A helical minibinder and its variants against an AIG2-like domain protein

The starting design was an 87-residue minibinder that lay with its second and third helices, and the loop between them, against its target, a gamma-glutamylcyclotransferase AIG2-like domain-containing protein. All structures and binding effects described here were computed, and none was measured.

Target sequence: MLEYLFTYGTLQDLYVQQSIFGRILDGKIDFLSGFKRLDNAVYEKYPLVVQTQDPEHMVQGKVFEVTTLDLQKADAYETDAYRRKKVKLESGIEAWLYIENSH

Starting design: NNVREEELNPIQKKVLDLQQEALKGFLAKEAAVLADGSLSEEEKKKKIQDLRKDLFNEMIDIAKEYDITPRMSAQIIKLVLRQFGLQ

Here is the predicted structure of the unmutated complex.
């Protein structure tokens, strides 16, 4: 089954992709509206996004075509500090997004 | 896919050495967390997950500092983990 992952953090890094997925993914720049990026929010190092309901707030990231196995590997890498949520990107693609798991 | 230490050039061996030191640092921190009687099992799991992510990203940063390719970086990281029995 074909899935999409939108990432705004370290999963954009080619070194991380190679180690986590065993390959470099063919990602494209995309945007998520209605969310705002907070830097250094998780473990004082890693970003997260929060929904603001303001369509002028946008987060730039990359969207990747992924398998279900890739998503399991990404879940392990992100740990339980994050959870996945389906969102619609500016391109019209429905993709998984990692958001903060705790509050 | 499984690179051997004797196949590495001097720059790659430097990366290996630094990543081995990072892994030794992680093992010391992991042991301290496991031995901490004030932490629940849930808290220990979370702290160790954080330490693993930090270690992995530190190993990536080391490879980038020396312009090791992504493919070689993944191979050296696998080698380091194998040497410590962590695979």

Helix 2 began its contact with a polar stretch, in which binder Q49, D50, K53 and D54 met target Y43, K45, Y46, Y77, E78 and T79. Further along, binder F56 rested against target V16, S19, I20 and Y77. At the far end, binder I60, K64, I68, P70 and S73 surrounded target Y15. Each new design was made from the running best and compared with it.

The first design combined D54Y and A63L, and was predicted to bind far more weakly. Binder D54 had formed a salt bridge with target K45 and a hydrogen bond to target Y46, while A63, also in helix 2, only grazed target Y15. Tyrosine cannot keep that charge pair, but no reliable pose emerged to show which mutation mattered.

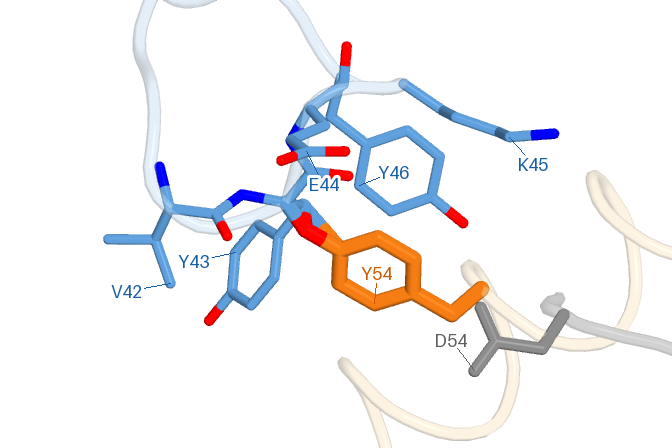
D54Y is shown near target K45 and Y46, with the old side chain in gray, the new one in orange and target residues in blue. Throughout, dashed lines are the polar contacts of just the one model drawn; the text counts only contacts that most of the models share.

A63G with A74I was predicted to be severely damaging. Binder A74, in helix 3, had sat against target Q18 and S19, where isoleucine may be too large, and glycine may have loosened helix 2. The modelled complex was too uncertain to confirm either idea.

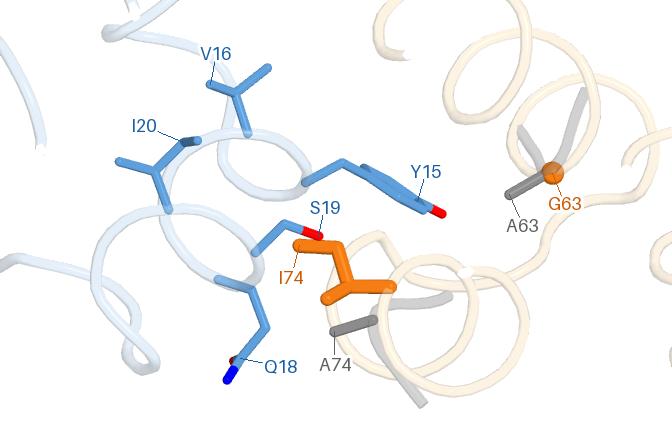
A74I and A63G are laid onto the earlier pose beside target Y15, Q18 and S19.

The F56L design was expected to be a stronger binder and became the running best. Leucine kept the contacts with target I20 and Y77 and gave up those with V16 and S19, while binder I60 gained contact with target V16. The smaller hydrophobic side chain may have let helix 2 settle more comfortably.

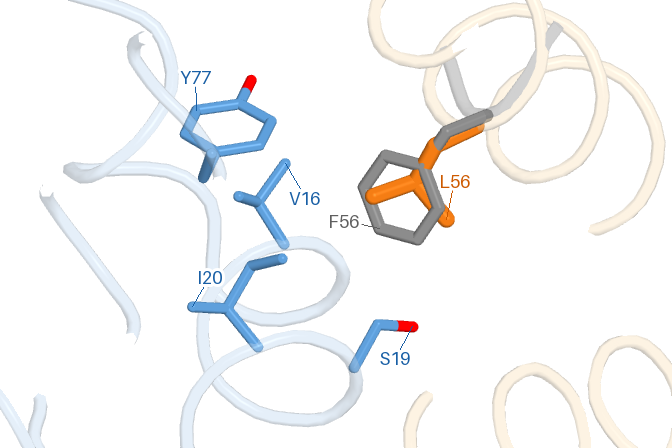
F56L is shown among target V16, S19, I20 and Y77.

Adding I60Q and R71L gave a design predicted to bind much more weakly. Binder I60 had covered target Y15 and V16, whereas R71 in helix 3 scarcely reached target Q18. A polar amide would plausibly suit that hydrophobic patch poorly, though the mutations were not separated and the binder could not be placed with confidence.

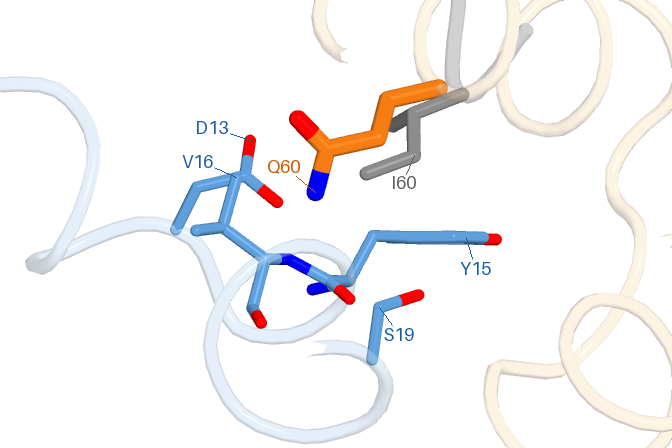
I60Q is laid onto the earlier pose near target Y15 and V16.

K64W alone was predicted to be highly damaging. The lysine, late in helix 2, had paired with target D13 and lain against target Y15. No dependable pose remained, which suggests that an aromatic ring could not replace a side chain offering both a positive charge and a flexible hydrocarbon stem.

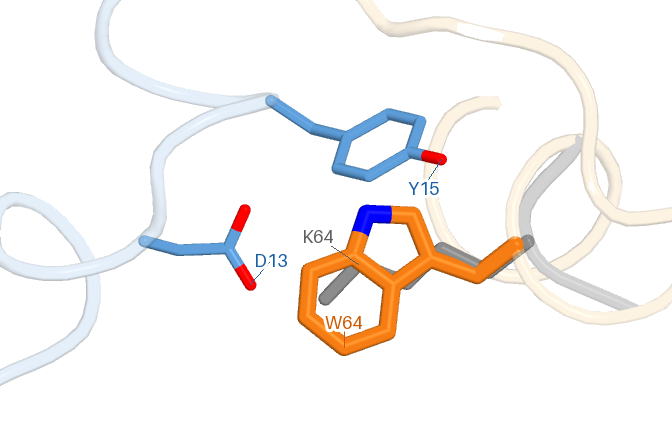
K64W is overlaid on the earlier pose beside target D13 and Y15.

The design carrying I68W and P70Y was expected to be a far weaker binder. The backbone of loop residue I68 had hydrogen-bonded to target Y15, and binder P70 had fitted against target Y15, Q18 and I24. Two large rings may have crowded this turn, but their placement was uncertain.

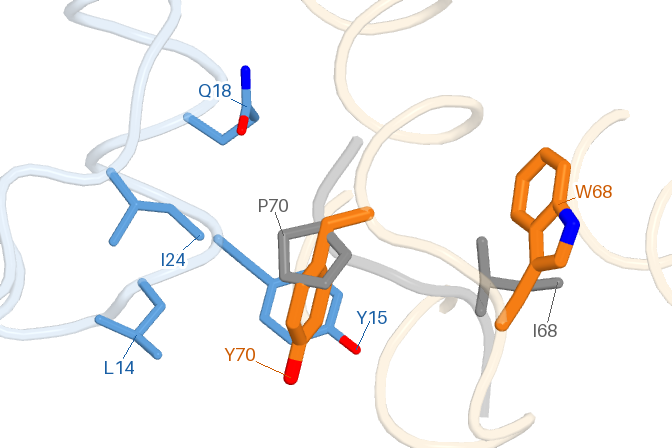
P70Y and I68W are laid onto the earlier pose near target Y15, Q18 and I24.

R71D was predicted to be tolerated, with essentially no change, and was not carried forward. Arginine and aspartate alike only brushed target Q18, so the charge at this helix 3 position apparently mattered little.

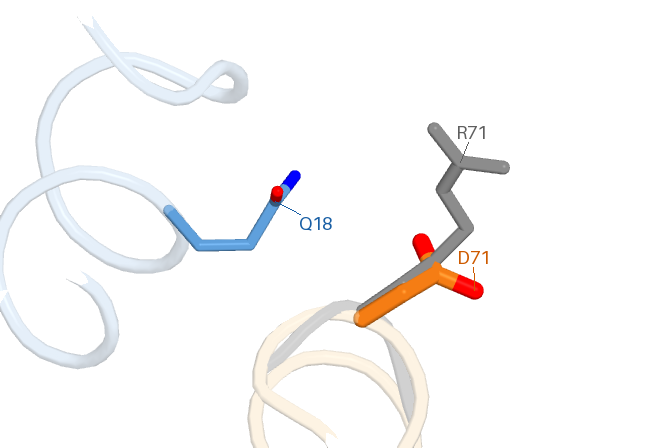
R71D is shown beside target Q18.

With D50G and D54N, the binder was predicted to bind far more tightly, and both mutations joined F56L in the running best. Binder D50 had by then only a marginal contact with target T79, and glycine had an equally faint one with target Y43. Binder N54 lost the salt bridge to target K45, but kept a hydrogen bond to target Y46 and added a second involving the backbone. An amide can donate as well as accept hydrogen bonds, which may suit this target loop, although the gain belonged to the pair.

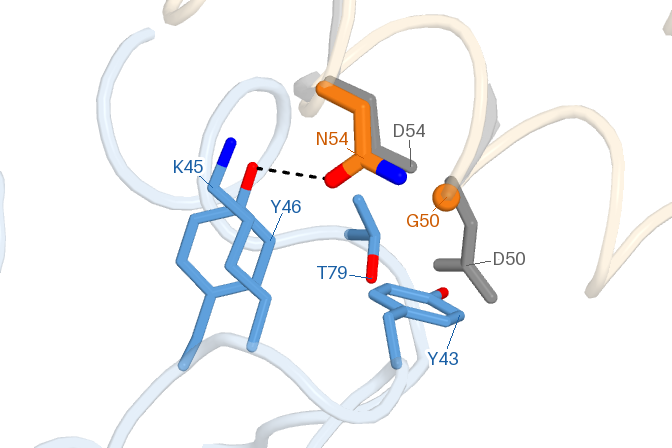
D54N and D50G are shown with target Y43, K45, Y46 and T79.

Q49M was predicted to be strongly damaging. The glutamine in helix 2 had lain against target T79 and D80 and hydrogen-bonded to the latter, whereas methionine found no lasting contact. The salt bridge from binder K45 to target D80 also disappeared, as did the backbone hydrogen bond between binder N54 and target Y46. The amide thus seemed to hold this end of the helix in position.

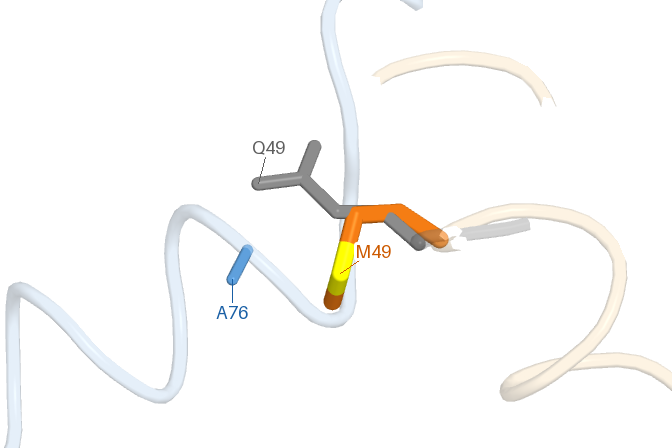
Q49M is shown near target A76, with the old binder laid onto the new pose.

N54E gave what was expected to be a much weaker binder. Both hydrogen bonds to target Y46 were lost, and glutamate hardly reached either that residue or target K45. Restoring the negative charge did not restore the earlier salt bridge, perhaps because the longer side chain had unsuitable geometry.

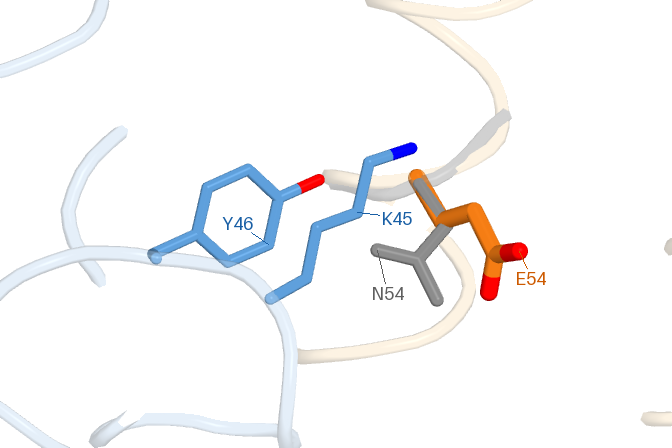
N54E is shown beside target K45 and Y46.

The I68K design was predicted to bind far more weakly. Its loop backbone still hydrogen-bonded to target Y15, so the contacts did not explain the result. Isoleucine may have helped to support the binder's own loop.

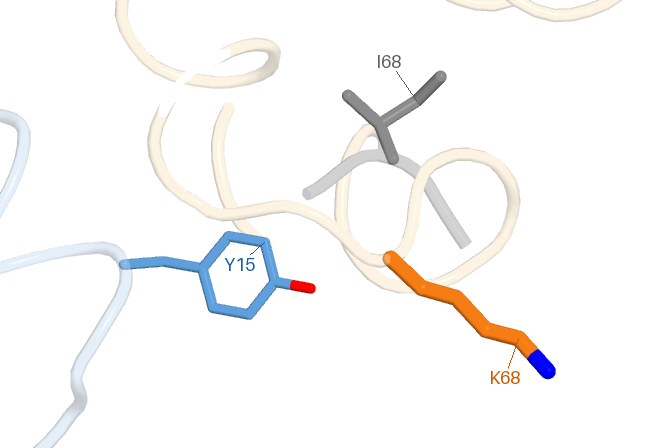
I68K is shown next to target Y15.

R71Y and S73F, both in helix 3, were together predicted to be very damaging. Position 71 stayed at the fringe of target Q18, and phenylalanine lay against target Y15 as serine had. Binder A63 and P70 gained contacts with target Y15 and L14 respectively, but binder L56 lost target I20. The added bulk may have shifted the binder away from its central hydrophobic contact.

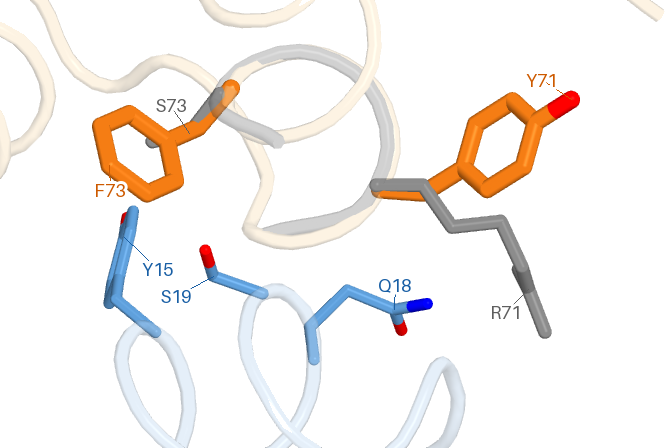
S73F and R71Y are shown with target Y15, Q18 and S19.

Combining G50W with K53S was expected to make a far weaker binder. In helix 2, K53 had formed a salt bridge with target E78, rested against target Y46 and Y77, and shared a backbone hydrogen bond with that Y46. Serine lacks both the reach and the charge, and tryptophan may have added crowding, but there was no trustworthy pose to examine.

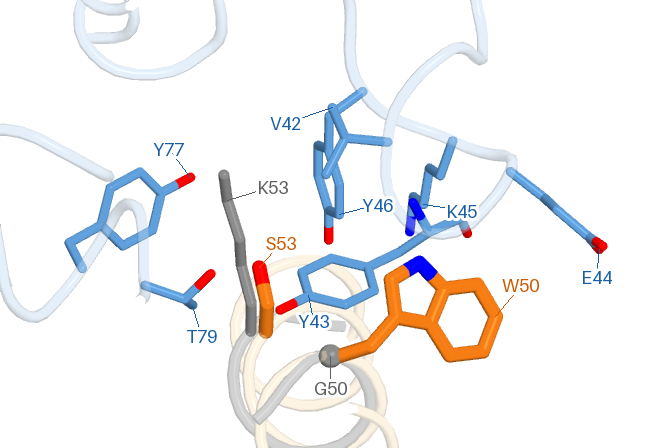
K53S and G50W are laid onto the earlier pose near target Y43, Y46 and Y77.

The design with L56V and I77T was predicted to bind much more weakly, and its position on the target was unresolved. Binder I77, in helix 3, had only skimmed target S19, while binder L56 had engaged target I20 and Y77. Valine is shorter and less suited to helices than leucine, though threonine may also have disturbed the binder's fold.

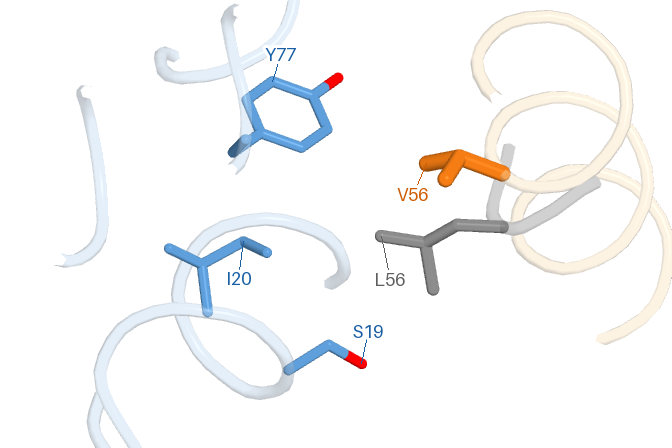
L56V is overlaid on the earlier pose beside target S19, I20 and Y77.

K46F with P70N was predicted to be advantageous, and the pair entered the running best. Binder K46, in helix 2, had hardly met target Y43, whereas phenylalanine nestled against target Y43 and A81 and gained a backbone hydrogen bond to the tyrosine. Binder N70 kept target Y15 and Q18 but lost I24. The new aromatic contact is a plausible source of the gain, although neither mutation was tried alone.

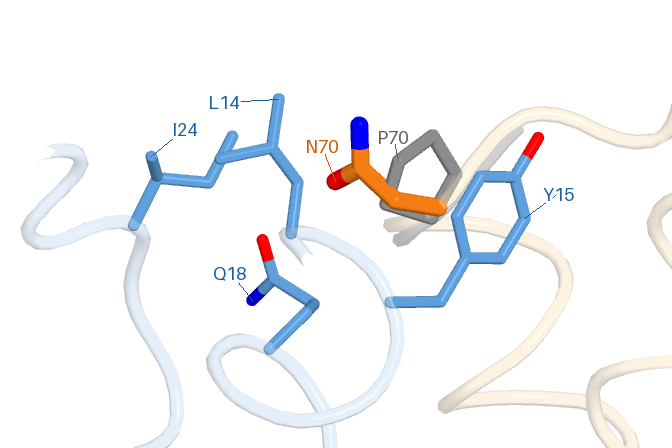
P70N is shown among target L14, Y15, Q18 and I24.

For L56P, the prediction was much weaker binding. Proline removed the leucine that had met target I20 and Y77 and, lacking a backbone NH, probably distorted helix 2. No convincing arrangement of the complex was found.

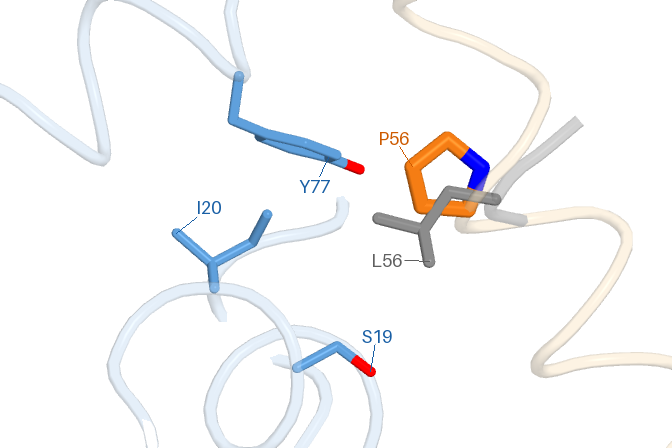
L56P is laid onto the earlier pose near target S19, I20 and Y77.

G50M and N54M produced a design expected to be a far weaker binder. Both methionines lay against target Y43 and Y46, and binder N57 gained a hydrogen bond to the latter. However, the hydrogen bonds of binder N54 vanished, and binder F46 lost its hold on target Y43. The new nonpolar contacts apparently did not repay the interactions they displaced.

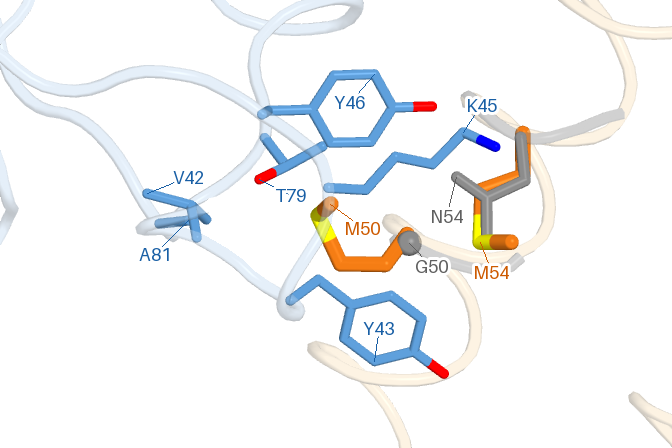
N54M and G50M are shown with target Y43, K45, Y46 and T79.

The best design overall carried K46F, D50G, D54N, F56L and P70N. It had a confidently modelled interface and was predicted to bind far more tightly than the starting design.

Final design: NNVREEELNPIQKKVLDLQQEALKGFLAKEAAVLADGSLSEEEKKFKIQGLRKNLLNEMIDIAKEYDITNRMSAQIIKLVLRQFGLQ

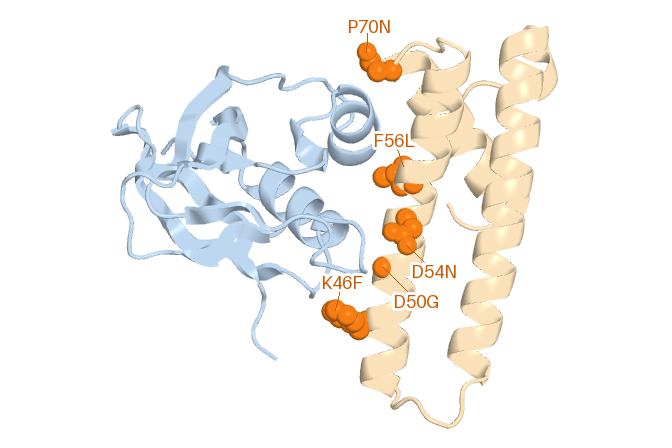
The final complex is shown with the target in pale blue, the binder in pale orange and side chains that differ from the start as orange spheres.

Against this target, the predictions favor a binder whose helix 2 carries most of the interface. Facing the target's loops, they favor glutamine at 49 for target D80, asparagine at 54 for target Y46 and lysine at 53 for the nearby target E78. Phenylalanine at 46, against target Y43, and glycine at 50 also belong to the preferred set, though each arrived with a second mutation. In the middle, they favor leucine at 56 for target I20 and Y77 and isoleucine at 60 for target Y15 and V16, followed by lysine at 64 for target D13.

Around target Y15 and Q18, the predictions favor keeping binder I68 and compact residues at 70, 73 and 74, while position 71 accepts either charge. They disfavor trading the hydrogen-bonding amides for methionine, placing glutamate at 54 or proline at 56, and, on the evidence of paired mutations, adding bulk where helix 3 meets the target.